Biochemist: The surface this nanobody covers on chemotaxis protein CheW, from Hyphomicrobiales, is mostly strands, with some helix and loop. Numbering is sequential along each chain, with no antibody scheme.

The target is: MSETAQYLTLGLDGETFGISIRNVREILDMKPISRLPHAPHFLLGMIDVRGSGYPIVDLRLKLDLPSVPATEATRIIILDVPVGNRLVGVGFVADCVFEVTDIDESTVEPVPEVGGRWTSDYISGIGRKGDRFVVLFDLAKLMAHTRLPVATDHGGHAPAAA

The starting binder is: QVQLVESGGGMVQPGGSLRLSCAASGFTFSDYVMSWVRRAPGKGPEWVSTILPRSSFTSYADSVKGRFTISRDNAKNTLYLQMNSLKPEDTALYYCARNSLDSHKLSGDHWGQGTQVTVSS

Modelled complex:
Amino acid sequence: MSETAQYLTLGLDGETFGISIRNVREILDMKPISRLPHAPHFLLGMIDVRGSGYPIVDLRLKLDLPSVPATEATRIIILDVPVGNRLVGVGFVADCVFEVTDIDESTVEPVPEVGGRWTSDYISGIGRKGDRFVVLFDLAKLMAHTRLPVATDHGGHAPAAA
Amino acid sequence: QVQLVESGGGMVQPGGSLRLSCAASGFTFSDYVMSWVRRAPGKGPEWVSTILPRSSFTSYADSVKGRFTISRDNAKNTLYLQMNSLKPEDTALYYCARNSLDSHKLSGDHWGQGTQVTVSS
Repeated sequence: MSETAQYLTLGLDGETFGISIRNVREILDMKPISRLPHAPHFLLGMIDVRGSGYPIVDLRLKLDLPSVPATEATRIIILDVPVGNRLVGVGFVADCVFEVTDIDESTVEPVPEVGGRWTSDYISGIGRKGDRFVVLFDLAKLMAHTRLPVATDHGGHAPAAA
Repeated sequence: QVQLVESGGGMVQPGGSLRLSCAASGFTFSDYVMSWVRRAPGKGPEWVSTILPRSSFTSYADSVKGRFTISRDNAKNTLYLQMNSLKPEDTALYYCARNSLDSHKLSGDHWGQGTQVTVSS
């Protein structure tokens, strides 16, 4: 079997990022988002997808990048993200989505400790496809300190994951 | 038991077309990312195309982009590959593959028997 791994590649602020395909469920065009009061600034609100509600995270804002208006290329990526010991349905807004590609995991380099544009707080490594670099997300780290509106610990009153 | 059964292969001249089908059973087909993978004689597996569970996104290897179209019919539990403008280098055994929920890597445990596509003059 091949040792390559498949990633969905997406654009944010002119850079190419990768999300493991195992977490990706659906890609949607932008649609109206129902705002949530008192939510963190990167949490745009909720959307309904066939009866399931998904909190929508603006990846630019989550990464402390400037907000930009949506374009025809803007996409919502529906994911199952590990939070603790369960999977939680989340939507990520990205500037664009490129393709699914395979990356040779033996060539993945660690994120530099200093001087890098991106930190190891949410990056598992830097992959390569041809002459291009792909910044690979670590979804667990990216969402580790994020409180989602439906993922609260109520001591046995936890909401169901999507 | 998970079953994936490919069909639709055959012999075709260069420039010709074929449509492959993959019948899936034993799992909730609509929940899974599905792929086509091919194996040419004497070569290892080569990823061809991937489609998300709800057909909201498709992706292709550069070698087939513009010529092949992946699709699925979740009501019929069937995956398809429309292959146009076929070339001799497309000759291979084509497999329908279910991507694992626990791994993004392709796995032989979730492959069918394959269907042979032969492109020759």

Structural biologist: Every structure and binding outcome here is a prediction, with no measurement behind it.

Biochemist: Frankly, is Ser56→Phe in the binder's CDR2 bad news for binding?

Structural biologist: Yes, predicted binding suffers badly. Ser56 hydrogen-bonds to the backbone of target Ile27, while the variant cannot be placed reliably. A bulky ring may not fit there. The start remains the running best.

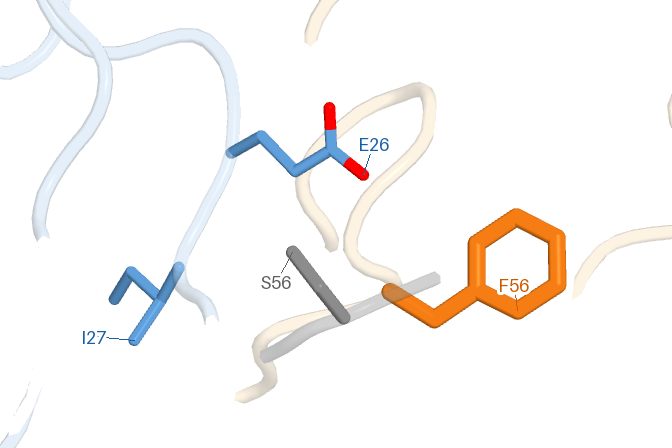
Ser56→Phe is overlaid on the earlier pose, with the old side chain gray, the new one orange, and target Glu26 and Ile27 blue. Dashes in these pictures mark polar contacts in a single prediction; the discussion ignores those that don't recur across predictions.

Biochemist: Assume Leu52→Asn and Pro53→Glu are introduced. Is binding predicted to drop?

Structural biologist: Yes, steeply, so neither stays. In CDR2, Leu52 rests against target Val24, Glu26 and Ile27, and Pro53 against target Arg25. No dependable pose emerges afterward. Polar replacements may spoil that fit, though neither can be blamed individually.

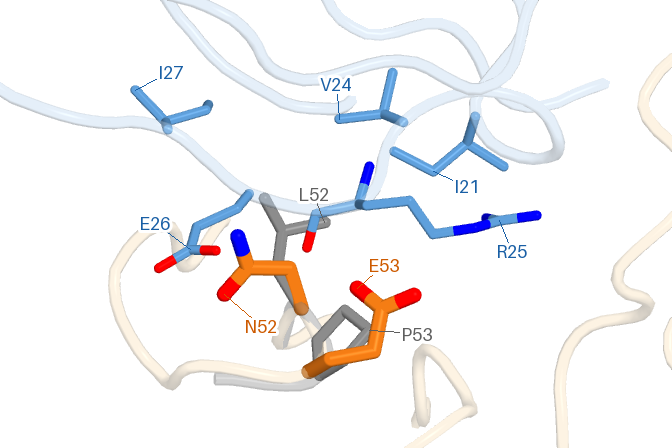
Leu52→Asn and Pro53→Glu are overlaid on the earlier pose beside target Val24, Arg25, Glu26 and Ile27.

Biochemist: Your verdict on Phe57→Ile: a help, a hindrance, or neither?

Structural biologist: A major predicted hindrance. This CDR2 ring lies against target Leu8, Ile27, Val97, Glu99 and Val100, a largely hydrophobic patch. Isoleucine leaves the docking uncertain, suggesting that hydrophobicity without the ring's shape is insufficient.

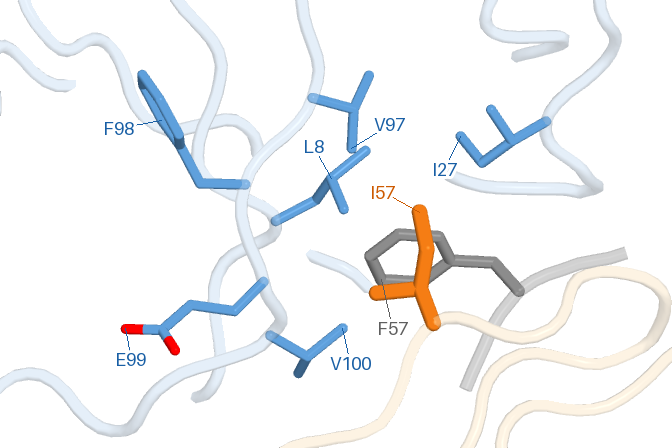
Phe57→Ile is shown with target Leu8, Ile27, Val97 and Val100.

Biochemist: Pick the word for binding with Phe57→His: stronger or weaker?

Structural biologist: Much weaker, as modelled, with no trustworthy pose. Histidine keeps a ring, but probably one too small and polar for that patch. Phe57 stays.

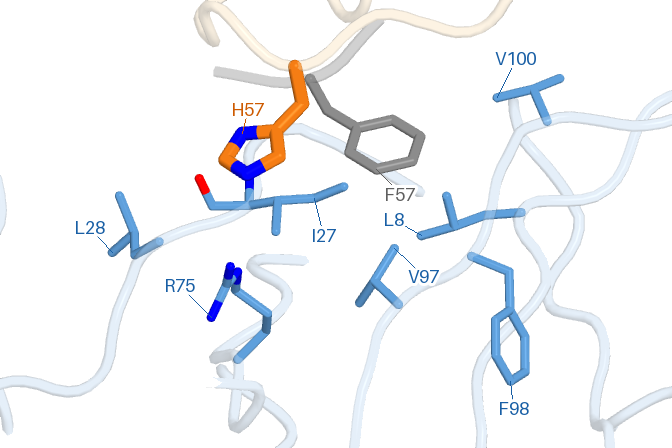
Phe57→His is shown with target Leu8, Ile27, Val97 and Val100.

Biochemist: Is Leu52→Ile with Phe57→Arg bad news?

Structural biologist: Yes, predicted binding suffers greatly, and the start stands. Both original residues touch target Ile27; their replacements cannot be located with confidence. A charge on the hydrophobic patch is a plausible cause, but the altered branching at 52 could also matter.

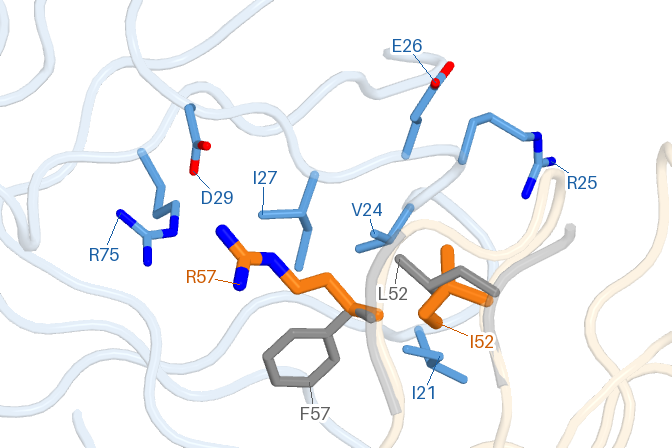
Leu52→Ile and Phe57→Arg are overlaid on the earlier pose near target Val24, Glu26 and Ile27.

Biochemist: Suppose the next round brings His104→Asn in CDR3. Is binding predicted to drop?

Structural biologist: No, it's predicted to rise. Histidine simply leans on target Ala5. Asparagine hydrogen-bonds to target Ser20 and the backbone of target Gln6, and its own backbone pairs with that glutamine's too. A compact amide seems to suit these strands. This becomes the running best.

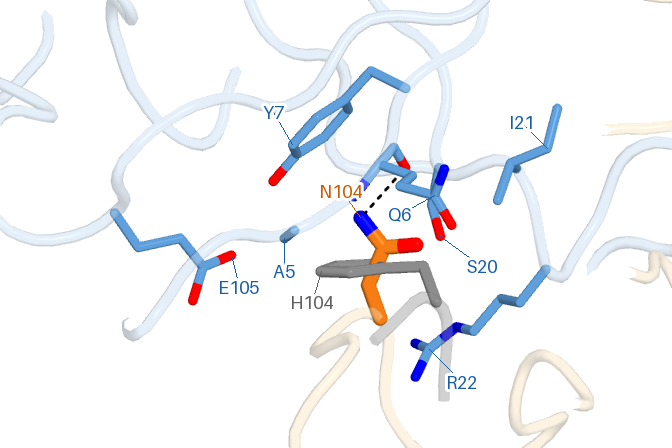
His104→Asn is shown with target Ala5, Gln6 and Ser20.

Biochemist: How do you judge Ser59→Glu with Leu101→Asp: help, hindrance, or neither?

Structural biologist: A large hindrance in the prediction, so both are dropped. Ser59 in CDR2 hydrogen-bonds to the backbone of target Val100, while Leu101 in CDR3 only grazes target Arg22 and Arg25. The variant's placement is unresolved. Glutamate might crowd or repel target Glu99, but the pair hides individual effects.

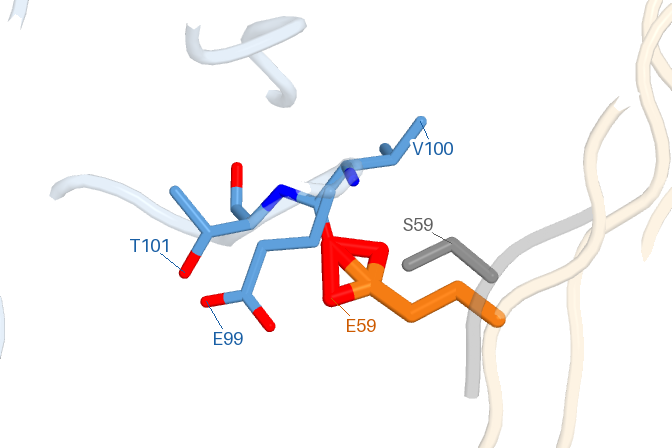
Ser59→Glu is shown with target Glu99, Val100 and Thr101.

Biochemist: Choose a word for Leu101→Lys: stronger or weaker?

Structural biologist: Neither; computed binding is about equal. Leucine skims target Arg22 and Arg25, and lysine only the former, so this side chain probably contributes little. The running best keeps leucine.

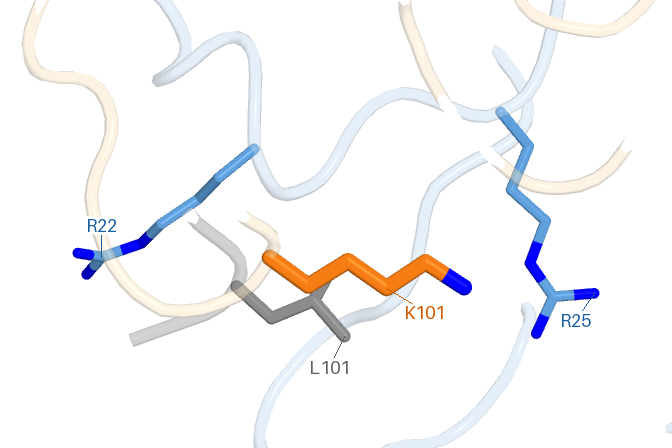
Leu101→Lys is shown with target Arg22 and Arg25.

Biochemist: Honestly, is Ser59→Trp with Asn104→Lys bad news?

Structural biologist: Yes, modelled binding suffers heavily, and neither is kept. Ser59 bonds to target Val100, and Asn104 to target Gln6 and Ser20, whereas the variant has no convincing pose. Either larger side chain could disrupt those close hydrogen bonds.

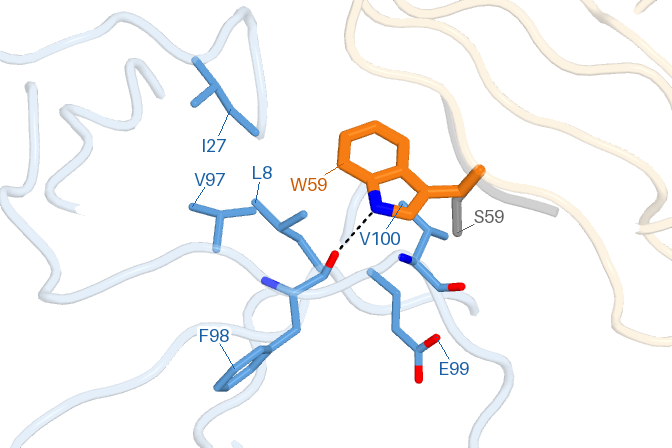
Ser59→Trp is shown with target Val97, Glu99 and Val100.

Biochemist: Assume Asn99→Val goes into CDR3. Is binding predicted to drop?

Structural biologist: No, it's predicted to rise sharply. Asparagine hydrogen-bonds to target Gln6; valine instead sits against target Arg22. Binder Ser35 and Trp47 now bond to that glutamine, while binder Ser56 loses its bond to target Ile27. Valine may add nonpolar packing while freeing the glutamine for other partners. This is the new running best.

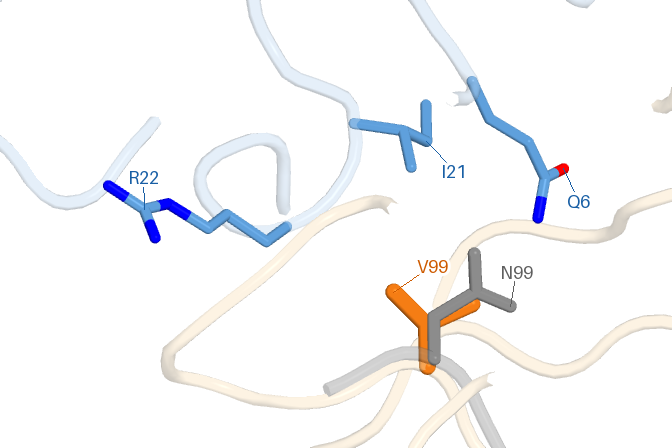
Asn99→Val is shown with target Gln6, Ile21 and Arg22.

Biochemist: Is Ser55→Asp in CDR2 a help, a hindrance, or neither?

Structural biologist: Neither, really, by prediction. Both residues touch target Glu26. Aspartate adds a hydrogen bond to the backbone of target Ile27, but repulsion from the glutamate may cancel the benefit. It is not carried forward.

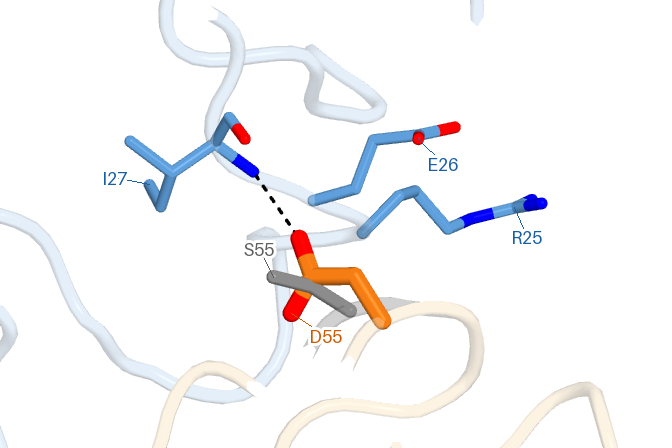
Ser55→Asp is shown with target Arg25, Glu26 and Ile27.

Biochemist: Stronger or weaker with Asp102→Pro in CDR3?

Structural biologist: Weaker, as computed, so aspartate stays. Its backbone hydrogen bond to target Arg22 gives way to proline packing against target Arg22, Asn23 and Leu87. Binder Ser35, Trp47 and Thr50 all lose their bonds to target Gln6, suggesting that the stiffer loop shifts the wider interface.

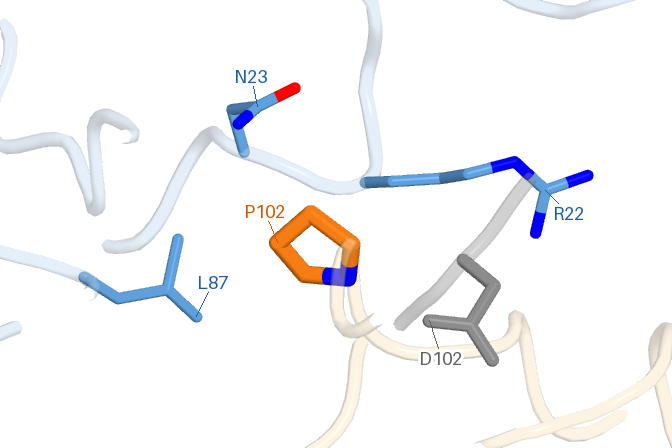
Asp102→Pro is shown with target Arg22, Asn23 and Leu87.

Biochemist: Plainly, is Asn104→Gln bad news?

Structural biologist: Yes, predicted binding suffers severely. Glutamine keeps the bond to target Ser20 and touches target Arg22, but the bonds to the backbone of target Gln6 disappear. One extra methylene apparently misplaces the amide. Asn104 stays.

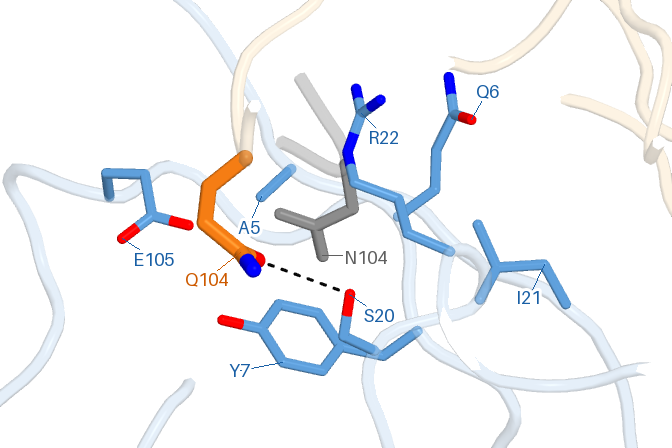
Asn104→Gln is shown with target Gln6, Ser20 and Arg22.

Biochemist: Suppose Ser56→Asn and Leu101→Lys arrive together. Is binding predicted to drop?

Structural biologist: No, it's predicted to rise, making this the running best. Position 56 has no stable target contact before or after, and 101 still only brushes target Arg22. Binder Trp47, Phe57 and Lys105 gain packing against target Gln6, Val100 and Glu3, respectively. However, binder Asn104 loses its backbone pairing, and Lys105 its salt bridge to target Glu105. The contacts don't clearly explain the gain, and neither substitution is isolated on this background.

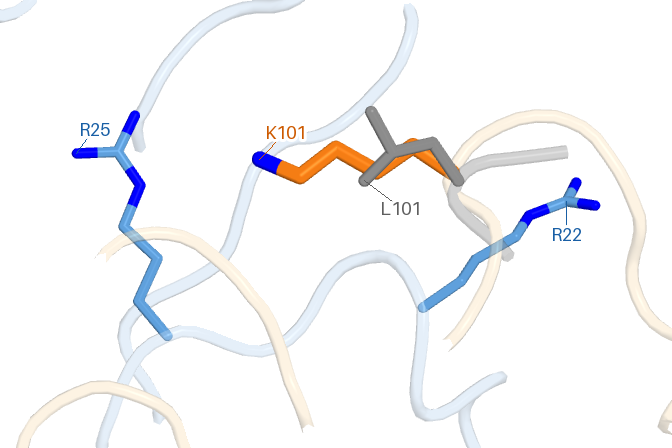
Leu101→Lys is shown with target Arg22 and Arg25.

Biochemist: Your verdict on Lys105→Arg in CDR3: help, hindrance, or neither?

Structural biologist: Neither, in the prediction. Lysine lies against target Glu3, and arginine also reaches target Glu105. Either positive side chain seems to suit these acidic neighbours, so lysine stays.

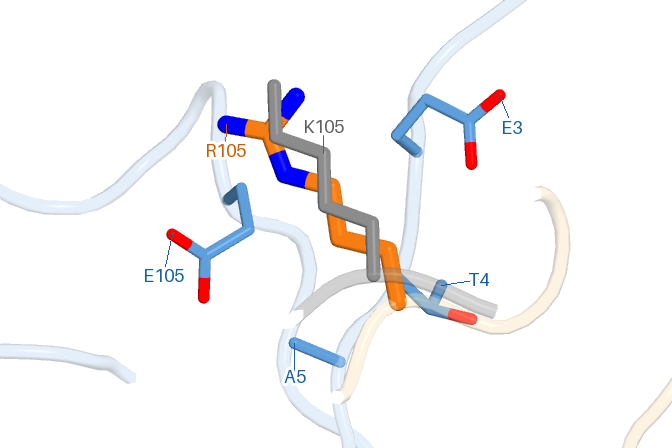
Lys105→Arg is shown with target Glu3 and Glu105.

Biochemist: Which design ranks highest overall?

Structural biologist: The one carrying Ser56→Asn, Asn99→Val, Leu101→Lys and His104→Asn. It is predicted to bind far better than the start, with a confidently modelled interface.

Its sequence is: QVQLVESGGGMVQPGGSLRLSCAASGFTFSDYVMSWVRRAPGKGPEWVSTILPRSNFTSYADSVKGRFTISRDNAKNTLYLQMNSLKPEDTALYYCARVSKDSNKLSGDHWGQGTQVTVSS

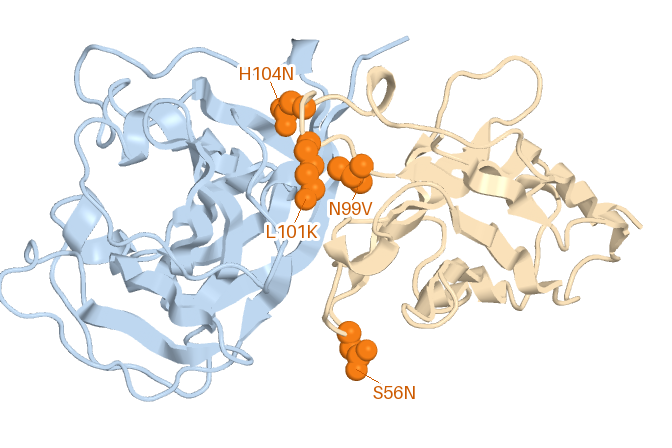
The whole complex shows the target in pale blue and the binder in pale orange, with side chains that differ from the start as orange spheres.

Biochemist: So what does this target want from a binder?

Structural biologist: The predictions favor phenylalanine at binder position 57, covering the hydrophobic patch around target Ile27 and Val100, with binder Leu52 and Pro53 packing nearby. They favor asparagine at 104, bonding to target Tyr7 and Ser20 in the top design, and valine at 99, with binder Ser35, Trp47 and Thr50 bonding to target Gln6. A small hydrogen-bonding residue seems to suit 59, though the evidence there, as at 52 and 53, comes from paired substitutions. Binder positions 55, 101 and 105 tolerate the single changes tried.

They disfavor a bulky ring at 56, isoleucine or histidine at 57, proline at 102, and even the slightly longer glutamine at 104.